Mutations in a minibinder against interleukin-4

The target was interleukin-4 from Cercocebus atys: HNCHIALREIIETLNSLTEQKTLCTKLTITDILAASKNTTEKETFCRAATVLRQFYSHHEKDTRCLGASAQQFHRHKQLIRFLKRLDRNLWGLAGLNSCPVKEASQSTLEDFLERLKTIMREKYSKCSS

The starting minibinder, which served as the first template, was: GFEQQLRQIRQLQQLYQQLYQQNQQQGDQDLQQQIRQALNYLQILQQELRRRQQRAQQGQRDDDDDDDDQDFRDAIIFFQRLNRRLAAALAA

Folding the sequences together gives this model.
């Protein structure tokens, strides 16, 4: 019953995130989602949340990301706000106490977000209606 | 608290308005746009702070309140620094 509502909110947040190009969406992240094979749906949510949390924890006050103009500053703060919202939504769907990780790869935040959007749209299409 | 941050935002708005008027005489289009953008974001910040003030008066507290307070403080510091940079650029 919650499938469409929860995934729609995640997809809308991802659409907003991927429309904005900021200085730091091109930064490289440790992508524990892409390296994973045979993952359950709950593991997918939890690992995605972990990637997002690692990014905003390290870069929220990063001066390279905050930029030199009011527009750059605003865009970065909005990026962080959306990443935090996405983290909370994904972690809530996961419903796990921990998120064990065996493997990691490298991606940019931008590429990770596009891949996550594709995954969430696929899951949305498979929700029973 | 909220009243102090609102006073700081109003003071910044006055500084950027003064800078806007000074730059009109020199005609620097890039500086004028940066000043206008700063004023727009200060208005957004002011509206957000007023909304949070109203929620606090109604006894509603959000789990993110501490993070939001730091965000407002960081923004005020950033716009103070930006004002000094733009004023220096105008004086050159």
């Amino acid at each position: 019953h919650n499938c469409h509502i929860a995934l729609r909110e995640i997809i809308e947040t991802l659409n907003s995130l991927t429309e904005q190009k900021t200085l730091c969406t091109k930064l490289t992240i440790t992508d524990i989602l892409a390296a994973s094979k045979n993952t359950t749906e709950k593991e997918t949510f939890c690992r995605a949340a972990t990637v997002l949390r690692q990014f905003y924890s390290h870069h929220e006050k990063d001066t390279r990301c905050l930029g030199a103009s009011a527009q750059q500053f605003h865009r970065h703060k909005q990026l962080i706000r959306f990443l935090k919202r996405l983290d909370r939504n994904l972690w809530g769907l996961a419903g796990l106490n921990s998120c064990p990780v065996k493997e990691a790869s490298q991606s940019t935040l931008e590429d990770f977000l596009e891949r996550l959007k594709t995954i969430m749209r696929e899951k949305y299409s498979k929700c029973s209606s | 608290g909220f009243e102090q941050q609102l006073r700081q935002i109003r003071q910044l708005q006055q500084l950027y308005q003064q800078l806007y008027q000074q730059n009109q005489q020199q005609g620097d289009q890039d500086l004028q746009q940066q000043i206008r953008q700063a004023l727009n974001y200060l208005q957004i910040l002011q509206q957000e702070l007023r909304r949070r003030q109203q929620r606090a008066q109604q006894g509603q507290r959000d789990d993110d309140d501490d993070d939001d307070d730091q965000d407002f403080r960081d923004a005020i510091i950033f716009f103070q620094r930006l004002n000094r940079r733009l004023a220096a650029a105008l004086a050159a």

All structures, and all judgments of whether a mutation helped or hurt binding, were computed rather than measured.

The first variant was p.Asp67Gly/Arg85Tyr, in binder helix 3. Asp67 had formed a salt bridge with target Lys84, while binder Arg85 lay against target Ala68 and hydrogen-bonded to its backbone. In the prediction, this variant seemed to bind less strongly than the template. It could not be placed reliably on the target, and neither mutation could be blamed alone.

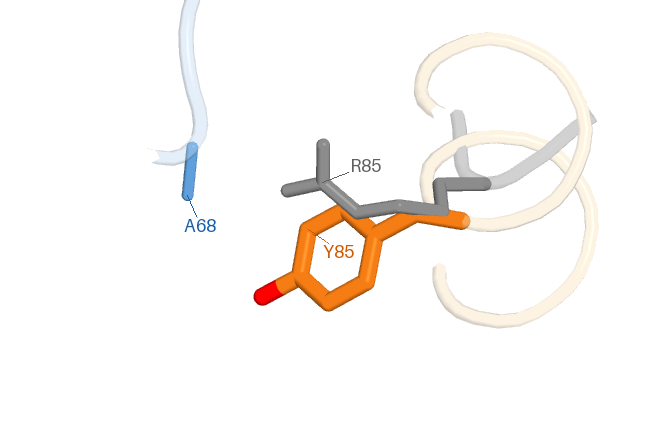
The p.Arg85Tyr mutation beside target Ala68, with the old side chain gray, the new one orange and the target residue blue. Only one of the repeated predictions is pictured each time, with dashes for its possible hydrogen bonds; some don't hold up in repeat predictions, and the text doesn't count them.

In p.Gln37Asp/Tyr41Phe/Arg85Ala, two helix 2 mutations accompanied the shortening of binder Arg85. Gln37 had grazed target Ala70 and Gln71, and Tyr41 had rested against both and against His74. With these mutations, the binder was expected to bind about equally well, and the template stayed. Phe41 kept the tyrosine's contacts, suggesting that the hydroxyl was dispensable. Ala85 made no lasting contact, but new salt bridges from binder Asp64 and Asp68 to target Arg85 and Arg81, respectively, may have compensated.

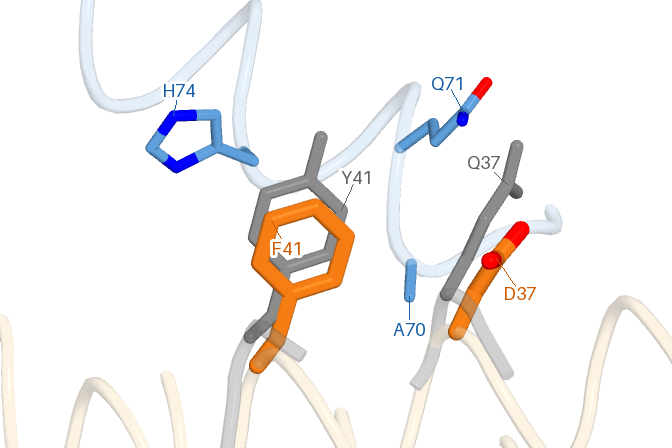
The p.Gln37Asp/Tyr41Phe mutations with target Ala70, Gln71 and His74.

The variant p.Gln37Asp/Tyr41Phe/Phe78Val repeated the helix 2 pair and replaced Phe78, whose ring had reached from helix 3 to target Ser69 and Phe73. Once these mutations were made, the modelled interaction was undermined, and no dependable complex emerged. Since the pair had just been tolerated, suspicion fell on valine being too small to replace the ring.

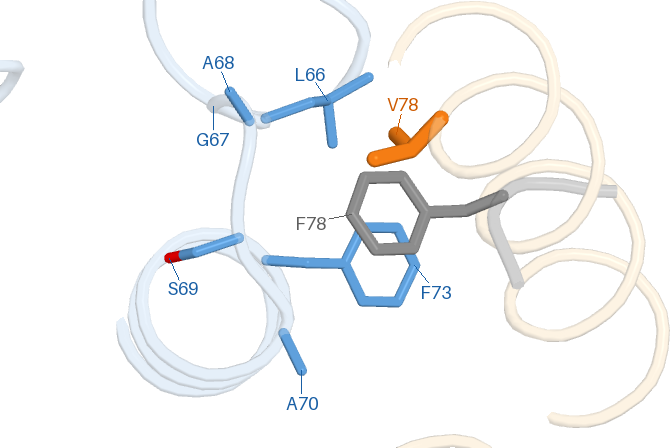
The p.Phe78Val mutation with target Leu66 through Ala70 and Phe73.

The mutation p.Ala38Met enlarged a helix 2 residue that had only brushed target Ala70. This variant appeared, by computation, to bind less strongly than the template. Its placement was uncertain, but methionine may have needed more room than the site offered.

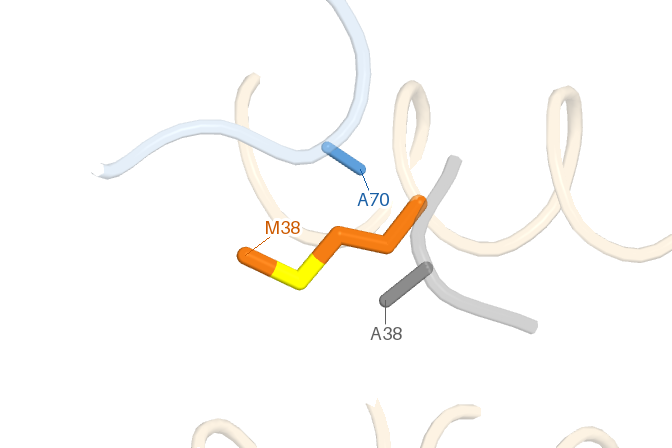
The p.Ala38Met mutation beside target Ala70.

Next, p.Tyr41His/Phe78Tyr/Arg85Met altered three binder residues that had contacted the target between Ala68 and His74. Given these mutations, the binder was predicted to bind worse. With three simultaneous changes and no trustworthy structure, the cause remained open.

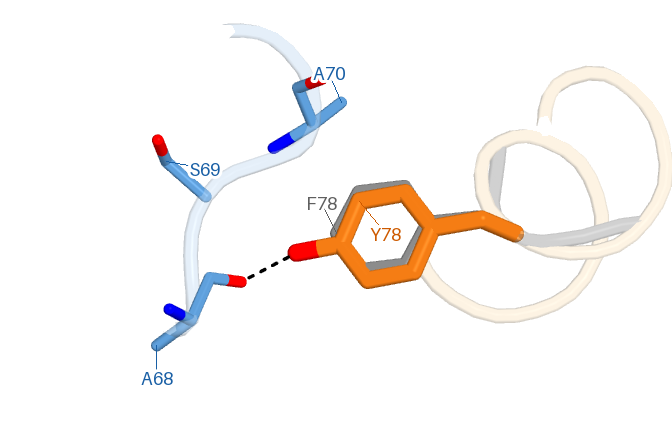
The p.Phe78Tyr mutation with target Ala68, Ser69 and Ala70, the old binder superimposed on the new pose.

In p.Gln11Glu/Phe78Tyr/Leu82Met, the same tyrosine had different companions. Gln11, in helix 1, had made no stable target contact, and Leu82, in helix 3, had skimmed target Ala68 and Ala70. Once these mutations were in place, the predicted interaction was weakened, again without a reliable structure. Both Tyr78 variants thus fared poorly, hinting that a hydroxyl was unwelcome there, although neither isolated it.

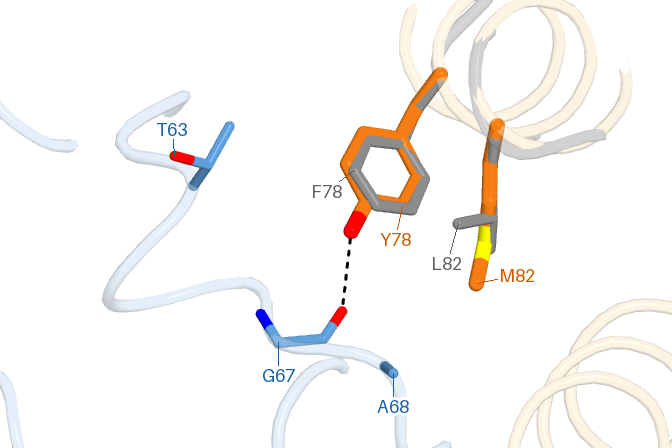
The p.Phe78Tyr/Leu82Met mutations with target Thr63, Gly67 and Ala68, the old binder superimposed on the new pose.

The variant p.Asp63Glu/Asp64Glu/Asp68Met changed an acidic stretch of helix 3. Of these aspartates, only Asp64 had held a steady contact, a salt bridge with target Arg88. In the model, this variant seemed to bind far more strongly, and it became the template. Glu63 paired with target Arg88, Glu64 with target Arg85 and Arg88, and Met68 lay along target Arg81. Binder Phe78 also gained contact with target Ala68. Glutamate's extra methylene probably helped the charges reach the arginines, while methionine could cover the hydrocarbon part of an arginine side chain. The credit belonged to the set.

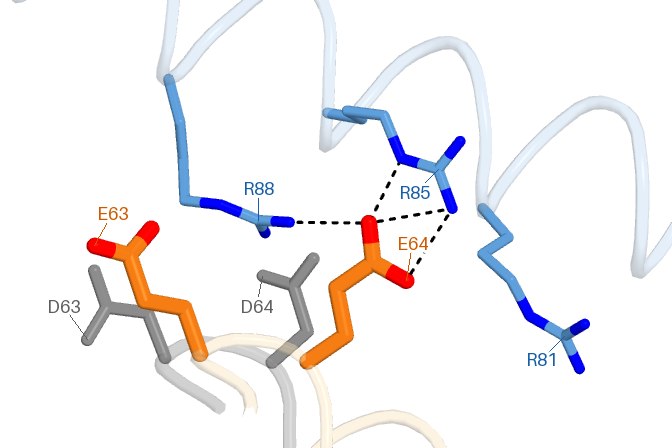
The p.Asp63Glu/Asp64Glu mutations with target Arg81, Arg85 and Arg88, the old binder superimposed on the new pose.

On this template, p.Gln37Asp/Ala75Gly changed the peripheral Gln37 and removed a helix 3 methyl group that had touched target Phe73. With both mutations, the binder was expected to bind about as well, and neither was retained. Asp37 just reached target Ala70, and Gly75 scarcely met Phe73. New packing of binder Ile44 against target His74, and of binder Glu64 against target Arg88, may have offset the loss.

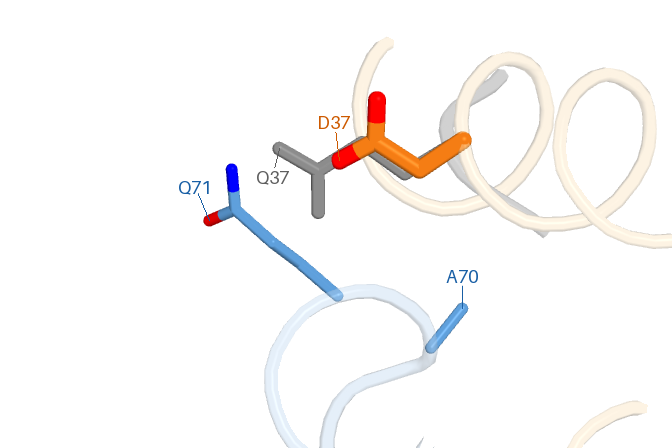
The p.Gln37Asp mutation with target Ala70 and Gln71.

The mutation p.Tyr41Phe was then tried alone, at the ring contacting target Ala70, Gln71 and His74. Once it was made, the computed interaction was roughly preserved, and the template kept its tyrosine. All three contacts survived, although binder Arg85 lost its hydrogen bond to target Ala68. The ring apparently did most of the work at position 41.

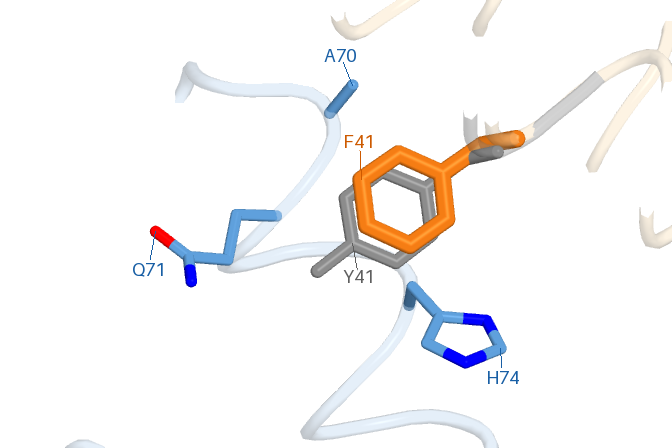
The p.Tyr41Phe mutation with target Ala70, Gln71 and His74.

In p.Gln37Asp/Asn40Gln/Gln43Arg, all in helix 2, only Gln37 had been in even light contact with the target. The prediction suggested slightly stronger binding, and this variant became the template. Asp37 grazed target Ala70, while Gln40 and Arg43 found no steady partner, so the contacts did not explain the small gain.

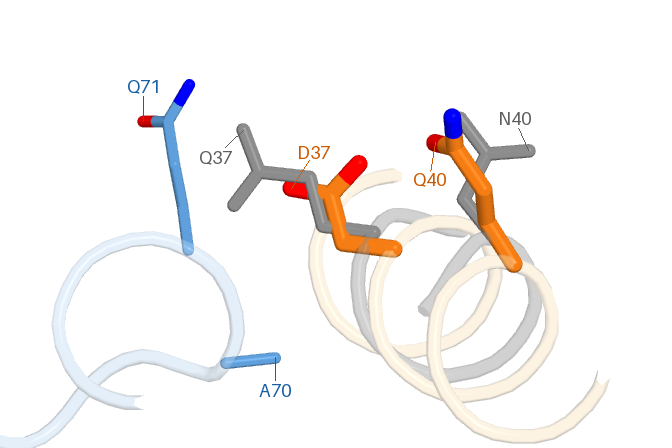
The p.Gln37Asp/Asn40Gln mutations with target Ala70 and Gln71.

The mutation p.Asp67Trp replaced the helix 3 aspartate that had paired with target Lys84. With tryptophan there, the binder was predicted to bind better, and the mutation was carried forward. Trp67 lay against target Lys84 and Arg85. Covering their long side chains with a broad ring was probably worth more than the exposed salt bridge. The earlier glycine could have offered neither.

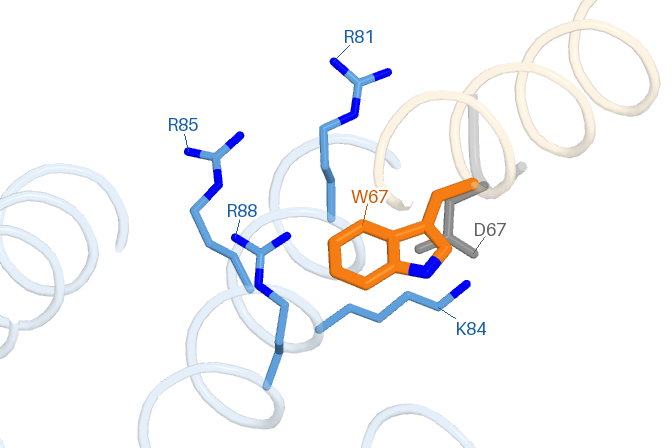
The p.Asp67Trp mutation with target Arg81, Lys84, Arg85 and Arg88.

The mutation p.Glu48Leu replaced a helix 2 glutamate that had formed a salt bridge with target Arg81. Once it was made, the modelled interaction was undermined, so Glu48 stayed. Leu48 made no persistent contact, and the likely cost was a charge pair lost with no packing in return.

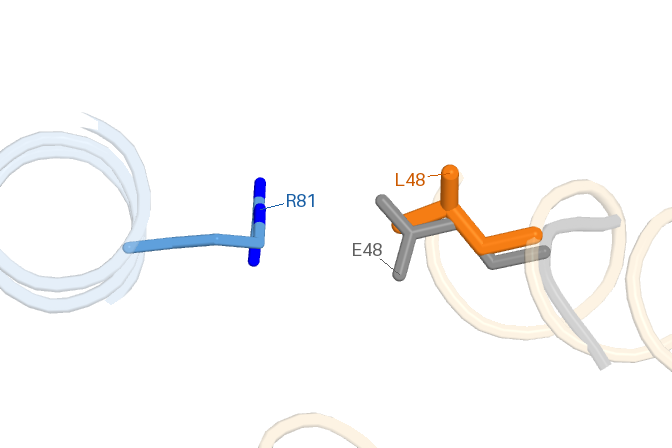
The p.Glu48Leu mutation beside target Arg81.

The variant p.Ala75Gly/Phe79Leu trimmed two helix 3 residues that had rested against target Phe73 and Ala70, respectively. By computation, it appeared to bind more strongly, and it became the template. Both new residues touched their partners only lightly. Binder Tyr41 exchanged target Gln71 for Phe73, binder Ile44 met target His74, and binder Asp71 no longer sat near the like charge of target Glu60. Less bulk may have let the helices settle differently. Gly75 had brought no gain in an earlier combination, so Leu79 or the changed background probably mattered.

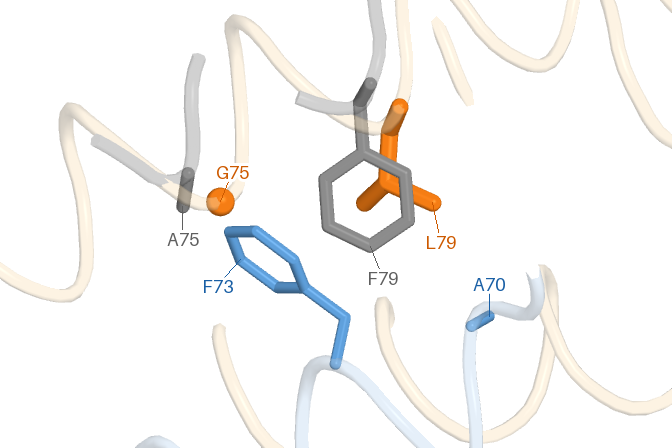
The p.Ala75Gly/Phe79Leu mutations with target Ala70 and Phe73.

In p.Glu63Trp/Phe78Leu/Arg85Val, three helix 3 residues changed. Glu63 had paired with target Arg88, Phe78 had covered target Ala68, Ser69, Ala70 and Phe73, and binder Arg85 had hydrogen-bonded to the backbone of target Ala68. With these mutations, the binder was expected to bind far worse. Trp63 lay against target Arg85 and Arg88, but Leu78 kept only Phe73, and Val85 had no stable partner. Binder Trp67 left target Arg85 and gained contacts with Glu60, Ile80 and Arg81, while binder Met68 lost target Arg81. Losing the ring at 78 plausibly contributed, as with valine, but the effects could not be separated.

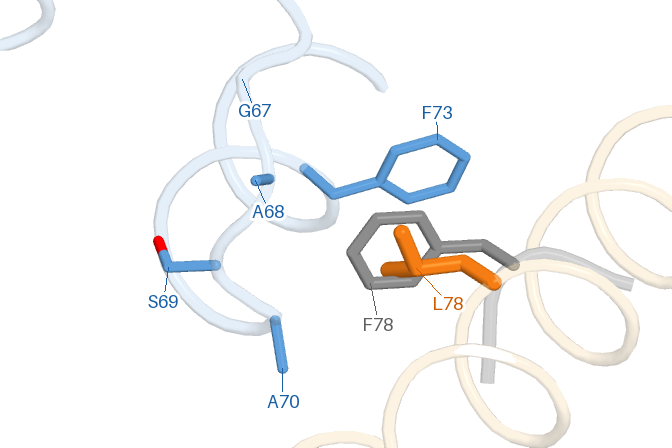
The p.Phe78Leu mutation with target Gly67 through Ala70 and Phe73.

The best design overall was p.Gln37Asp/Asn40Gln/Gln43Arg/Asp63Glu/Asp64Glu/Asp67Trp/Asp68Met/Ala75Gly/Phe79Leu. It was predicted to bind far better than the start, with a confidently modelled interface.

Its sequence was: GFEQQLRQIRQLQQLYQQLYQQNQQQGDQDLQQQIRDALQYLRILQQELRRRQQRAQQGQRDEEDDWMDQDFRDGIIFLQRLNRRLAAALAA

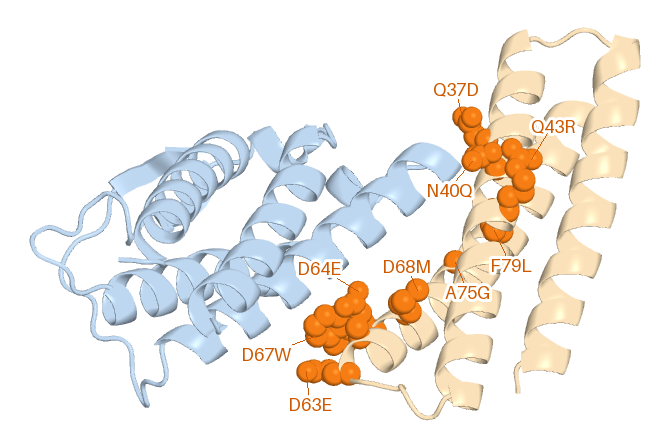
The final complex, with the target pale blue, the binder pale orange and side chains differing from the start as orange spheres.

Against the target's basic patch of Lys77, Arg81, Lys84, Arg85 and Arg88, the predictions favored a mixture of charge and packing: glutamates at binder positions 48, 63 and 64, tryptophan at 67 and methionine at 68, alongside the unvaried Asp71 and Asp74. Against target Ala68 through His74, they favored phenylalanine at binder position 78 and tyrosine or phenylalanine at 41, supported by Ile44, with glycine at 75 and leucine at 79 taken together. Binder Arg85 added a hydrogen bond to the target backbone but appeared replaceable in one combination. The predictions argued against a bulky residue at 38 and against removing the charge at 48. Every variant that replaced Phe78 also fared worse, although each carried other mutations.